User: The target is a TOBE domain-containing protein from Hyphomicrobiales, possibly just one domain of it.

Target sequence: MGEANFLPAKVSRTAGDEAEVETALGRAVLPAAAFVSGSPVDGQAVTLCIRPEHFRSAQADEPTVSLGRGRITGSAFFGTHHRCHVAADGMVLTAHLPQTETPDVGAELDLRLTADSIVVLQDGAGV

Starting nanobody sequence: EVQLVESGGGLVQPGGSLRLSCAASGRVSSIRQLGWFRQAPGQEREFVALILWYEDITDYSDSAKGRFTISRDNAKNTVYLQMNSLKPEDTGVYFCAAYSVGDRIELYWGQGTQVTVSS

Backbone model:
């Protein structure tokens, strides 16, 4: 079963085929196609679904956005990757780091993703 | 404003069970996600479990998986944490937290309820 992070957010702006979302950690511009139930709605409460394997370094060869910074609070090696717990603004996120890295508990991590790797859930009350 | 009140803590022997409750009041219509965190003396607050308020989605820390179950009752604005097979290392203050999405995204904390696992 695949892992996911669920990050509360609000649509802060819609424009063309993009939408800006605000989380407690910052703002990010996402393609409208990331919204799986329909078009983005300005002001709508949404949930960002983020898979741990989609986190990227700042040196990635593709454009990324930062959700903010977190601190590594735990790490376990799973052979193909390190499964890390990252504390960020009262939340705990799971991130997979490559087996070639050595994640240190207490170190900060920039929580970066490609914008197209984020899925936006619009289900529920939609406040 | 959202207020969160935890209850159900206490002293229990290893292997025992407790059920924690978190009752939300105030502007509860903006709550999107609730969770449980715990803090042992001298330690940072650590994640235990979360539940989405309008989805059937939950998540657990590694230490909680298989032993703890988070659930909710939306009619009562209440979230529960059923804790089974308790161990001394589960001792701490258990806090309820809520993410609210209104004009801005806000995180609210309760005052906590003490759980002590000791013979």
């Amino acid at each position: 079963m695949g892992e996911a992070n669920f990050l509360p957010a609000k649509v802060s702006r819609t424009a063309g085929d993009e939408a800006e979302v605000e989380t407690a950690l910052g703002r990010a511009v996402l393609p409208a196609a990331a919204f799986v139930s329909g078009s983005p709605v300005d002001g709508q409460a949404v949930t960002l679904c983020i898979r741990p394997e989609h986190f990227r370094s700042a040196q990635a060869d593709e454009p990324t956005v930062s959700l903010g910074r977190g601190r590594i609070t735990g790490s376990a090696f799973f052979g193909t990757h390190h499964r890390c717990h990252v504390a960020a603004d009262g939340m705990v996120l799971t991130a997979h780091l490559p087996q070639t890295e050595t994640p240190d508990v207490g170190a900060e991590l920039d929580l970066r993703l490609t914008a197209d790797s984020i899925v936006v859930l619009q289900d529920g009350a939609g406040v | 404003e959202v207020q969160l009140v935890e209850s159900g803590g206490g002293l229990v022997q290893p292997g025992g069970s407790l059920r924690l409750s978190c009752a939300a009041s105030g502007r509860v219509s903006s709550i999107r996600q609730l969770g449980w965190f715990r803090q042992a003396p001298g330690q940072e607050r650590e994640f235990v479990a979360l539940i989405l308020w309008y989805e059937d989605i939950t998540d657990y820390s590694d230490s909680a998986k298989g032993r703890f179950t988070i659930s909710r009752d939306n009619a009562k604005n209440t979230v529960y944490l059923q804790m089974n097979s308790l161990k001394p290392e589960d001792t701490g203050v258990y806090f309820c937290a809520a993410y609210s999405v209104g004009d801005r995204i806000e995180l609210y904390w309760g005052q906590g309820t003490q759980v002590t696992v000791s013979s």

Expert: All structures and binding outcomes discussed here come from computational prediction rather than measurement.

User: With residues numbered sequentially along each chain, what does the mutation I105->F in the nanobody's CDR3 do?

Expert: It is predicted to impair binding. In the starting design, which serves as the baseline, I105 rests against target residues A9, E22, T23 and A24. With phenylalanine there, the complex cannot be modelled reliably, so the new contacts are unknown. A rigid ring may be too bulky for this spot.

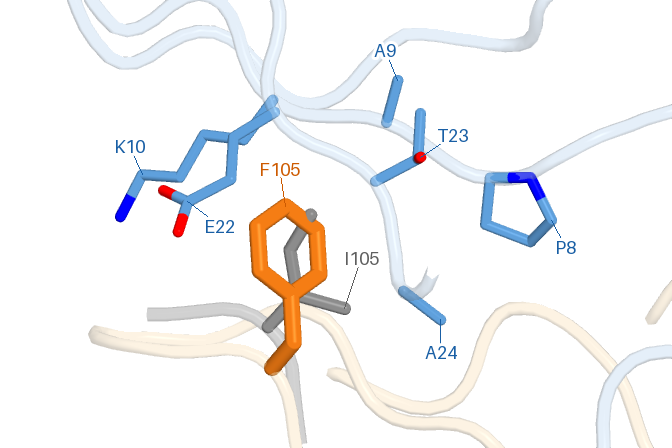
Close-up of I105->F, with the old side chain in gray, the new one in orange, and target residues including A9, E22, T23 and A24 in blue. In every panel, a dashed line is a polar contact in that particular model; the text counts only contacts that most of the models share.

User: What about Y99->F, also in CDR3?

Expert: This candidate is predicted to bind worse. The binder's Y99 lies against target P8 and M91 and forms a hydrogen bond to the backbone of D89. Phenylalanine keeps the ring but lacks the hydroxyl, which suggests that the bond matters. The mutant's placement is too uncertain to confirm this.

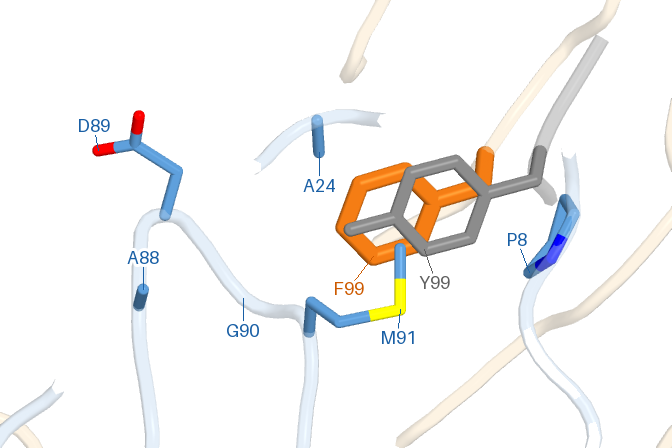
Y99->F beside target P8, D89 and M91.

User: How does V101->M in the same loop fare?

Expert: It brings a predicted loss, so valine stays. V101 touches the target's K10 and A45, just ahead of binder G102 and D103, whose backbones hydrogen-bond to K10. A longer, more flexible methionine might disturb that arrangement, though there is no trustworthy model of it bound.

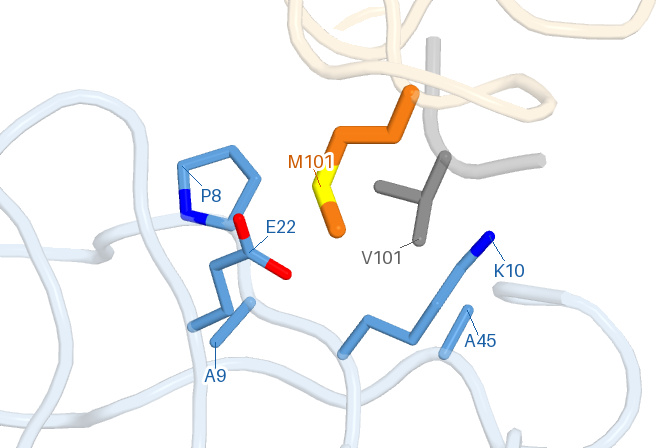
V101->M near target K10 and A45.

User: And E55->H, in CDR2?

Expert: The modelled interface improves, and this candidate becomes the baseline. E55 holds its negative charge against the target's D123, which is also negative. Histidine removes that pairing, forms a hydrogen bond to D123 and touches target L121. Elsewhere, binder R32 gains contact with D123, while Y54 loses target A125 and I105 loses target A24. Trading repulsion for a hydrogen bond is the likely benefit.

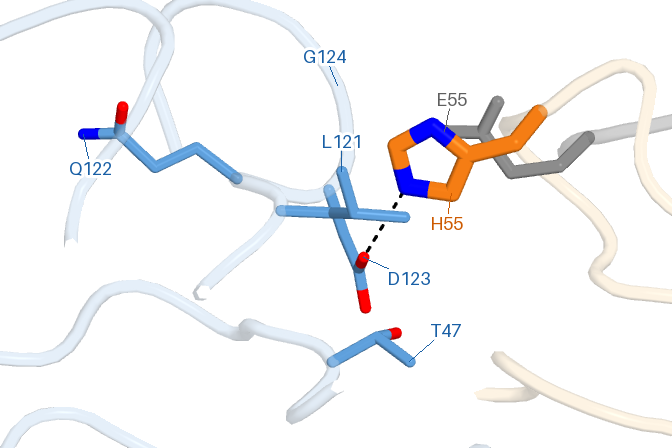
E55->H with target L121 and D123.

User: With H55 in place, what happens with I105->L in CDR3?

Expert: The nanobody is predicted to bind more weakly. In this baseline, I105 meets target P8, A9 and T23. Leucine keeps P8 and T23 but loses A9, and binder Y54 slips away from target D123. The two side chains are equally large and similarly hydrophobic, so the position of the branch probably matters.

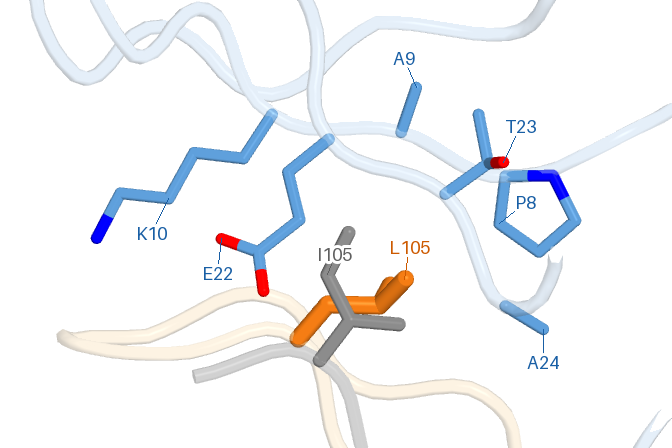
I105->L among target P8, A9 and T23.

User: What does S30->T do in CDR1?

Expert: Predicted binding is essentially unchanged, and the baseline keeps serine. Neither side chain makes lasting contact with the target, so the extra methyl group presumably has nothing to engage or obstruct.

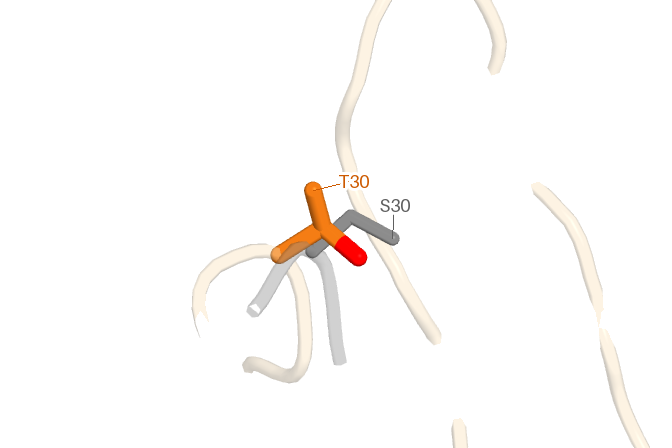
S30->T, with no target residue near enough to be drawn.

User: What is the outcome of Y54->N in CDR2?

Expert: The modelled interface deteriorates. The binder's Y54 leans on target D123. Asparagine forms a hydrogen bond to that aspartate, but the neighbouring H55 loses its own. The new bond therefore seems only to replace an existing one, while the broad surface of the tyrosine ring is given up.

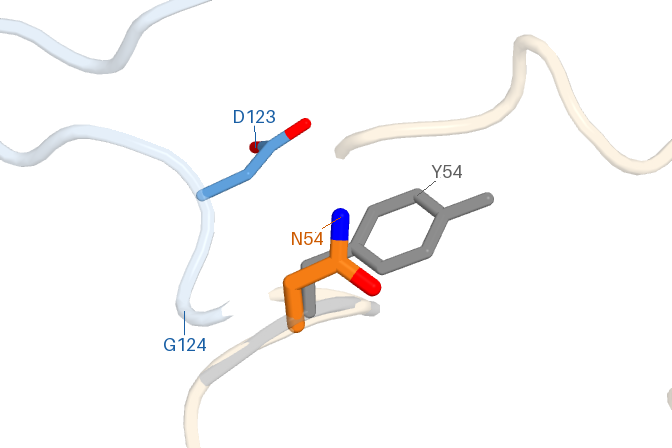
Y54->N next to target D123 and G124.

User: How about L107->F in CDR3?

Expert: The result is a predicted loss. L107 touches target G90, and phenylalanine extends this to A24, D89 and M91. Binder R32 also reaches target P8, and framework F37 reaches G90 and V92. However, binder Q33 loses its hydrogen bond to the backbone of target F6, and I105 loses A9. The ring may shift the nanobody, adding contacts at the expense of better-fitting ones.

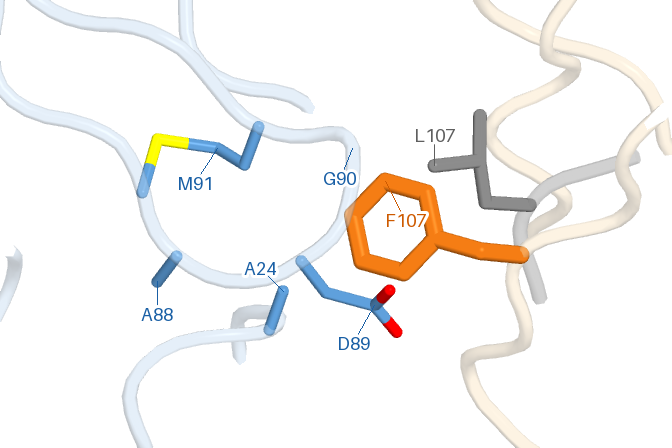
L107->F with target A24, D89, G90 and M91.

User: What comes of I57->L in CDR2?

Expert: This candidate is predicted to bind far more tightly, and it becomes the baseline, carrying both H55 and L57. Isoleucine and leucine each lie against the target's F6, so the contacts do not explain the size of the change. Leucine branches farther from the backbone and may settle more comfortably against the aromatic ring.

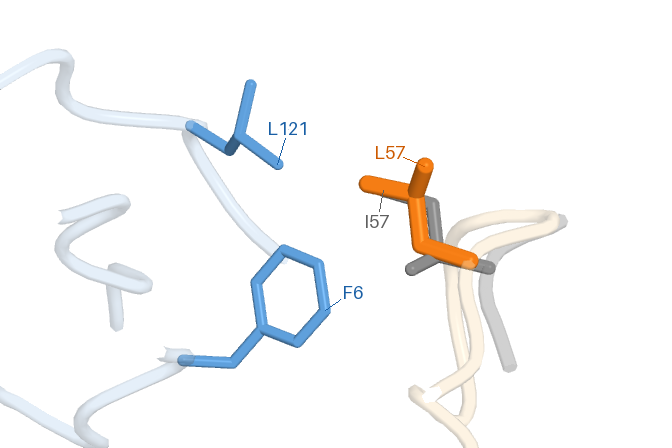
I57->L beside target F6 and L121.

User: From that baseline, what does Q33->I in CDR1 do?

Expert: It is predicted to impair binding severely. Q33 contacts target F6 and P8 and hydrogen-bonds to the F6 backbone. Isoleucine touches both residues but cannot form the bond, and binder L50 comes into contact with F6. The cause could be the missing bond or a shorter, branched shape that fits poorly, and this candidate alone cannot separate the two.

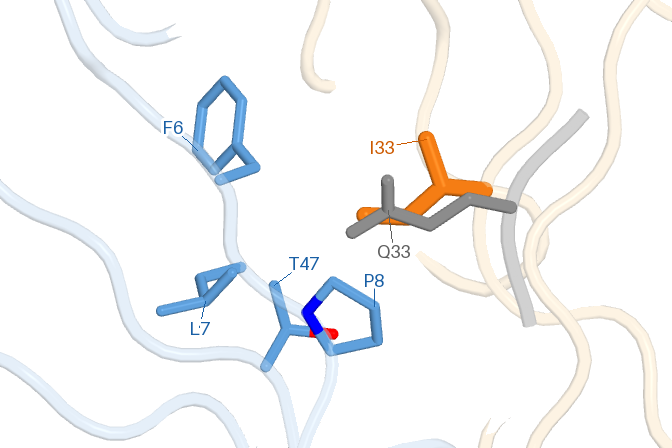
Q33->I against target F6 and P8.

User: And Y54->L in CDR2?

Expert: The predicted loss is large. In the current baseline, the binder's tyrosine covers target D123 and G124. The leucine version has no dependable bound structure, so any reason is tentative, but a purely aliphatic side chain may be a poor substitute for a flat, polar-tipped ring beside an aspartate.

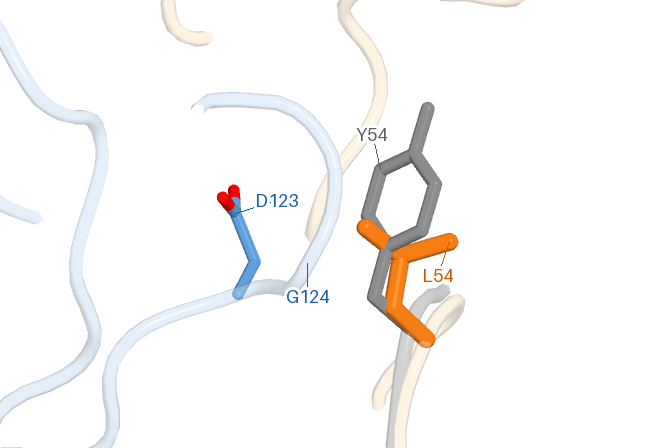
Y54->L near target D123 and G124.

User: How does I105->L behave now that L57 is present?

Expert: It is again predicted to bind worse. Here I105 touches target A9 and T23, and leucine keeps both while adding P8 and E22. The contacts do not account for this result, and they show that losing A9 cannot be the general explanation. Isoleucine's branch near the backbone may help hold CDR3 in a suitable shape.

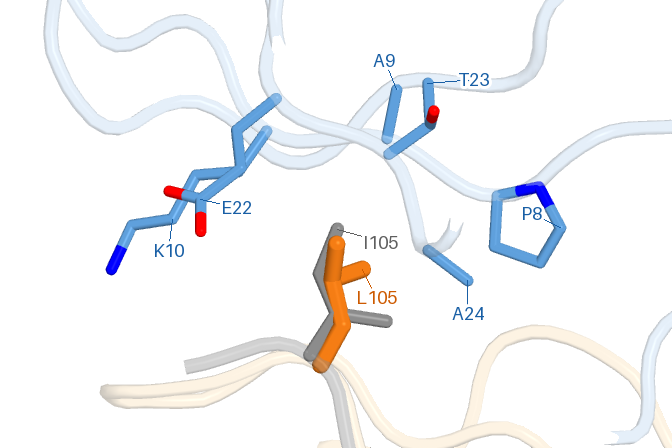
I105->L with target P8, A9, E22 and T23.

User: What about Y54->S in CDR2?

Expert: The modelled interface deteriorates sharply. Serine still touches target D123 but loses tyrosine's contact with G124, and binder H55 no longer hydrogen-bonds to D123. A hydroxyl alone appears insufficient. The ring probably supplies reach and may help position the neighbouring histidine.

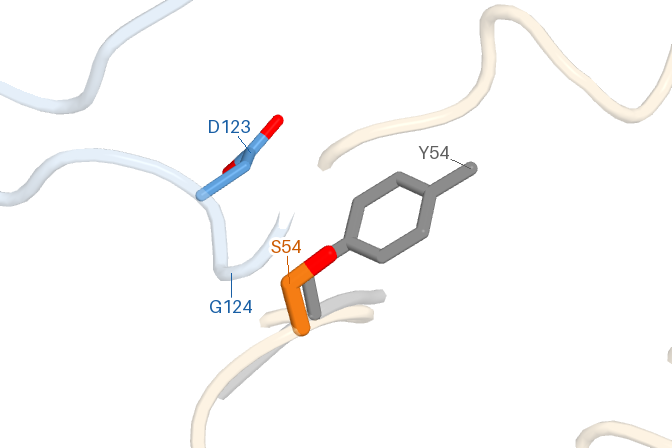
Y54->S beside target D123 and G124.

User: What happens with Y99->N in CDR3?

Expert: This candidate is predicted to bind far more weakly. Asparagine retains target P8 but loses both M91 and the hydrogen bond to the D89 backbone, while binder L50 picks up contact with target F6. Together with the phenylalanine result, this suggests that the site needs a polar group held at the far end of a ring, as tyrosine provides.

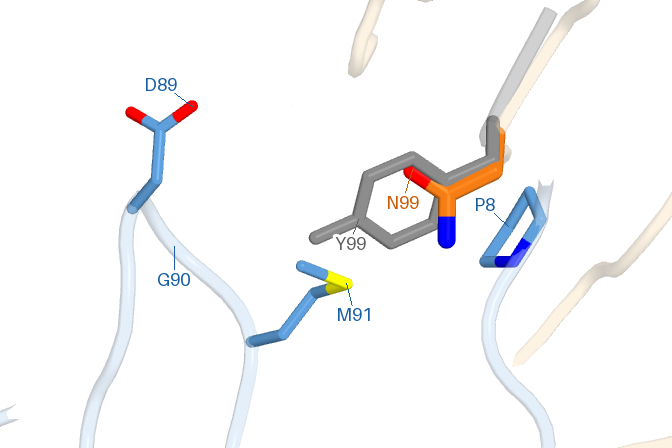
Y99->N with target P8, D89 and M91.

User: How does Y54->N fare in the baseline with L57?

Expert: It is predicted to bind much worse. Asparagine touches target D123, this time without a hydrogen bond, and misses the G124 that tyrosine reaches. Binder L50 gains target F6, but H55 loses target L121, and D103 loses its backbone hydrogen bond to target K10. Effects as distant as CDR3 suggest that Y54 helps seat the whole nanobody.

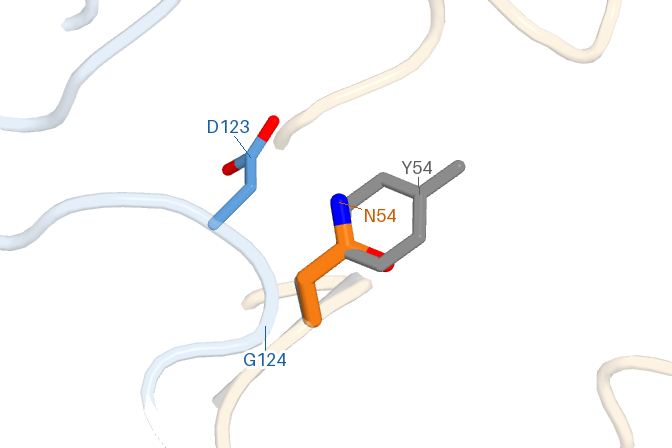
Y54->N alongside target D123 and G124.

User: What does L52->T do in CDR2?

Expert: Predicted binding stays about the same, and the baseline retains leucine. L52 contacts target F6 and T47, whereas the smaller, more polar threonine touches only F6. The T47 contact therefore seems to contribute little.

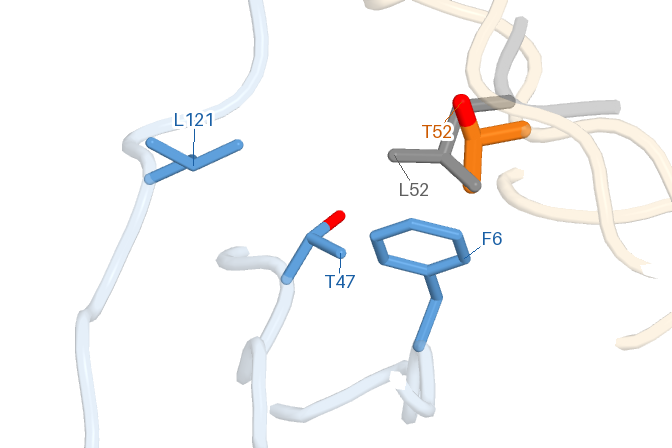
L52->T near target F6 and T47.

User: And Q33->M in CDR1?

Expert: There is no appreciable change in predicted binding, so glutamine stays. Methionine keeps the contacts with target F6 and P8 but lacks the hydrogen bond to the F6 backbone, and binder D103 loses its backbone bond to target K10. Since both methionine and isoleucine give up the F6 bond, its absence alone is unlikely to explain isoleucine's large predicted loss. The long, slender shape that glutamine and methionine share probably matters more.

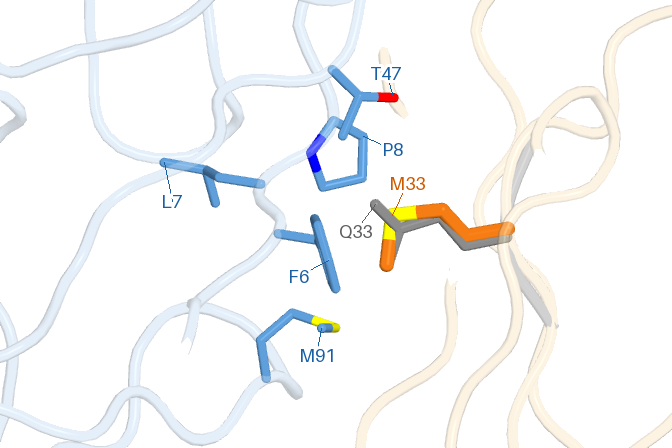
Q33->M against target F6 and P8.

User: Which design comes out best overall?

Expert: The one carrying E55->H and I57->L. It is predicted to bind far better than the starting nanobody, and confidence in its modelled interface is moderate.

Final sequence: EVQLVESGGGLVQPGGSLRLSCAASGRVSSIRQLGWFRQAPGQEREFVALILWYHDLTDYSDSAKGRFTISRDNAKNTVYLQMNSLKPEDTGVYFCAAYSVGDRIELYWGQGTQVTVSS

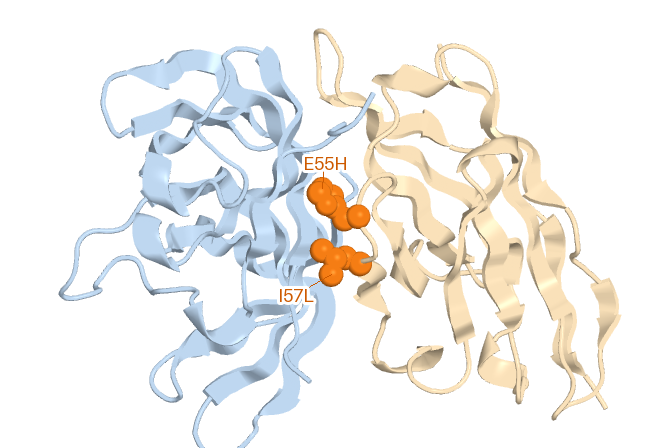
The whole final complex, with the target in pale blue, the binder in pale orange and the mutated side chains H55 and L57 as orange spheres.

User: What does this target want from a binder?

Expert: The predictions favor close shape matching around the target's F6 and P8. That means leucine at binder position 57, a long side chain without an early branch at 33, such as glutamine or methionine, and tyrosine at 99 to span P8 and M91 and reach the D89 backbone. Near the target's acidic D123, they favor tyrosine at 54 and histidine at 55, with binder R32 forming a salt bridge in the final model. Along target A9, K10 and T23, they favor compact, branched V101 and I105 in CDR3.

The final model also has framework salt bridges from binder E44, D62 and K65 to target R71, R83 and E3 respectively, though no candidate tests them. Positions 30 and 52 both tolerate threonine.

The predictions argue against a negative charge at 55, isoleucine at 33, replacing either Y54 or Y99, leucine at 105, and added bulk at 101, 105 or 107. Extra contacts alone do not ensure a predicted gain here, and even exchanging isoleucine for leucine can help or hurt depending on the position.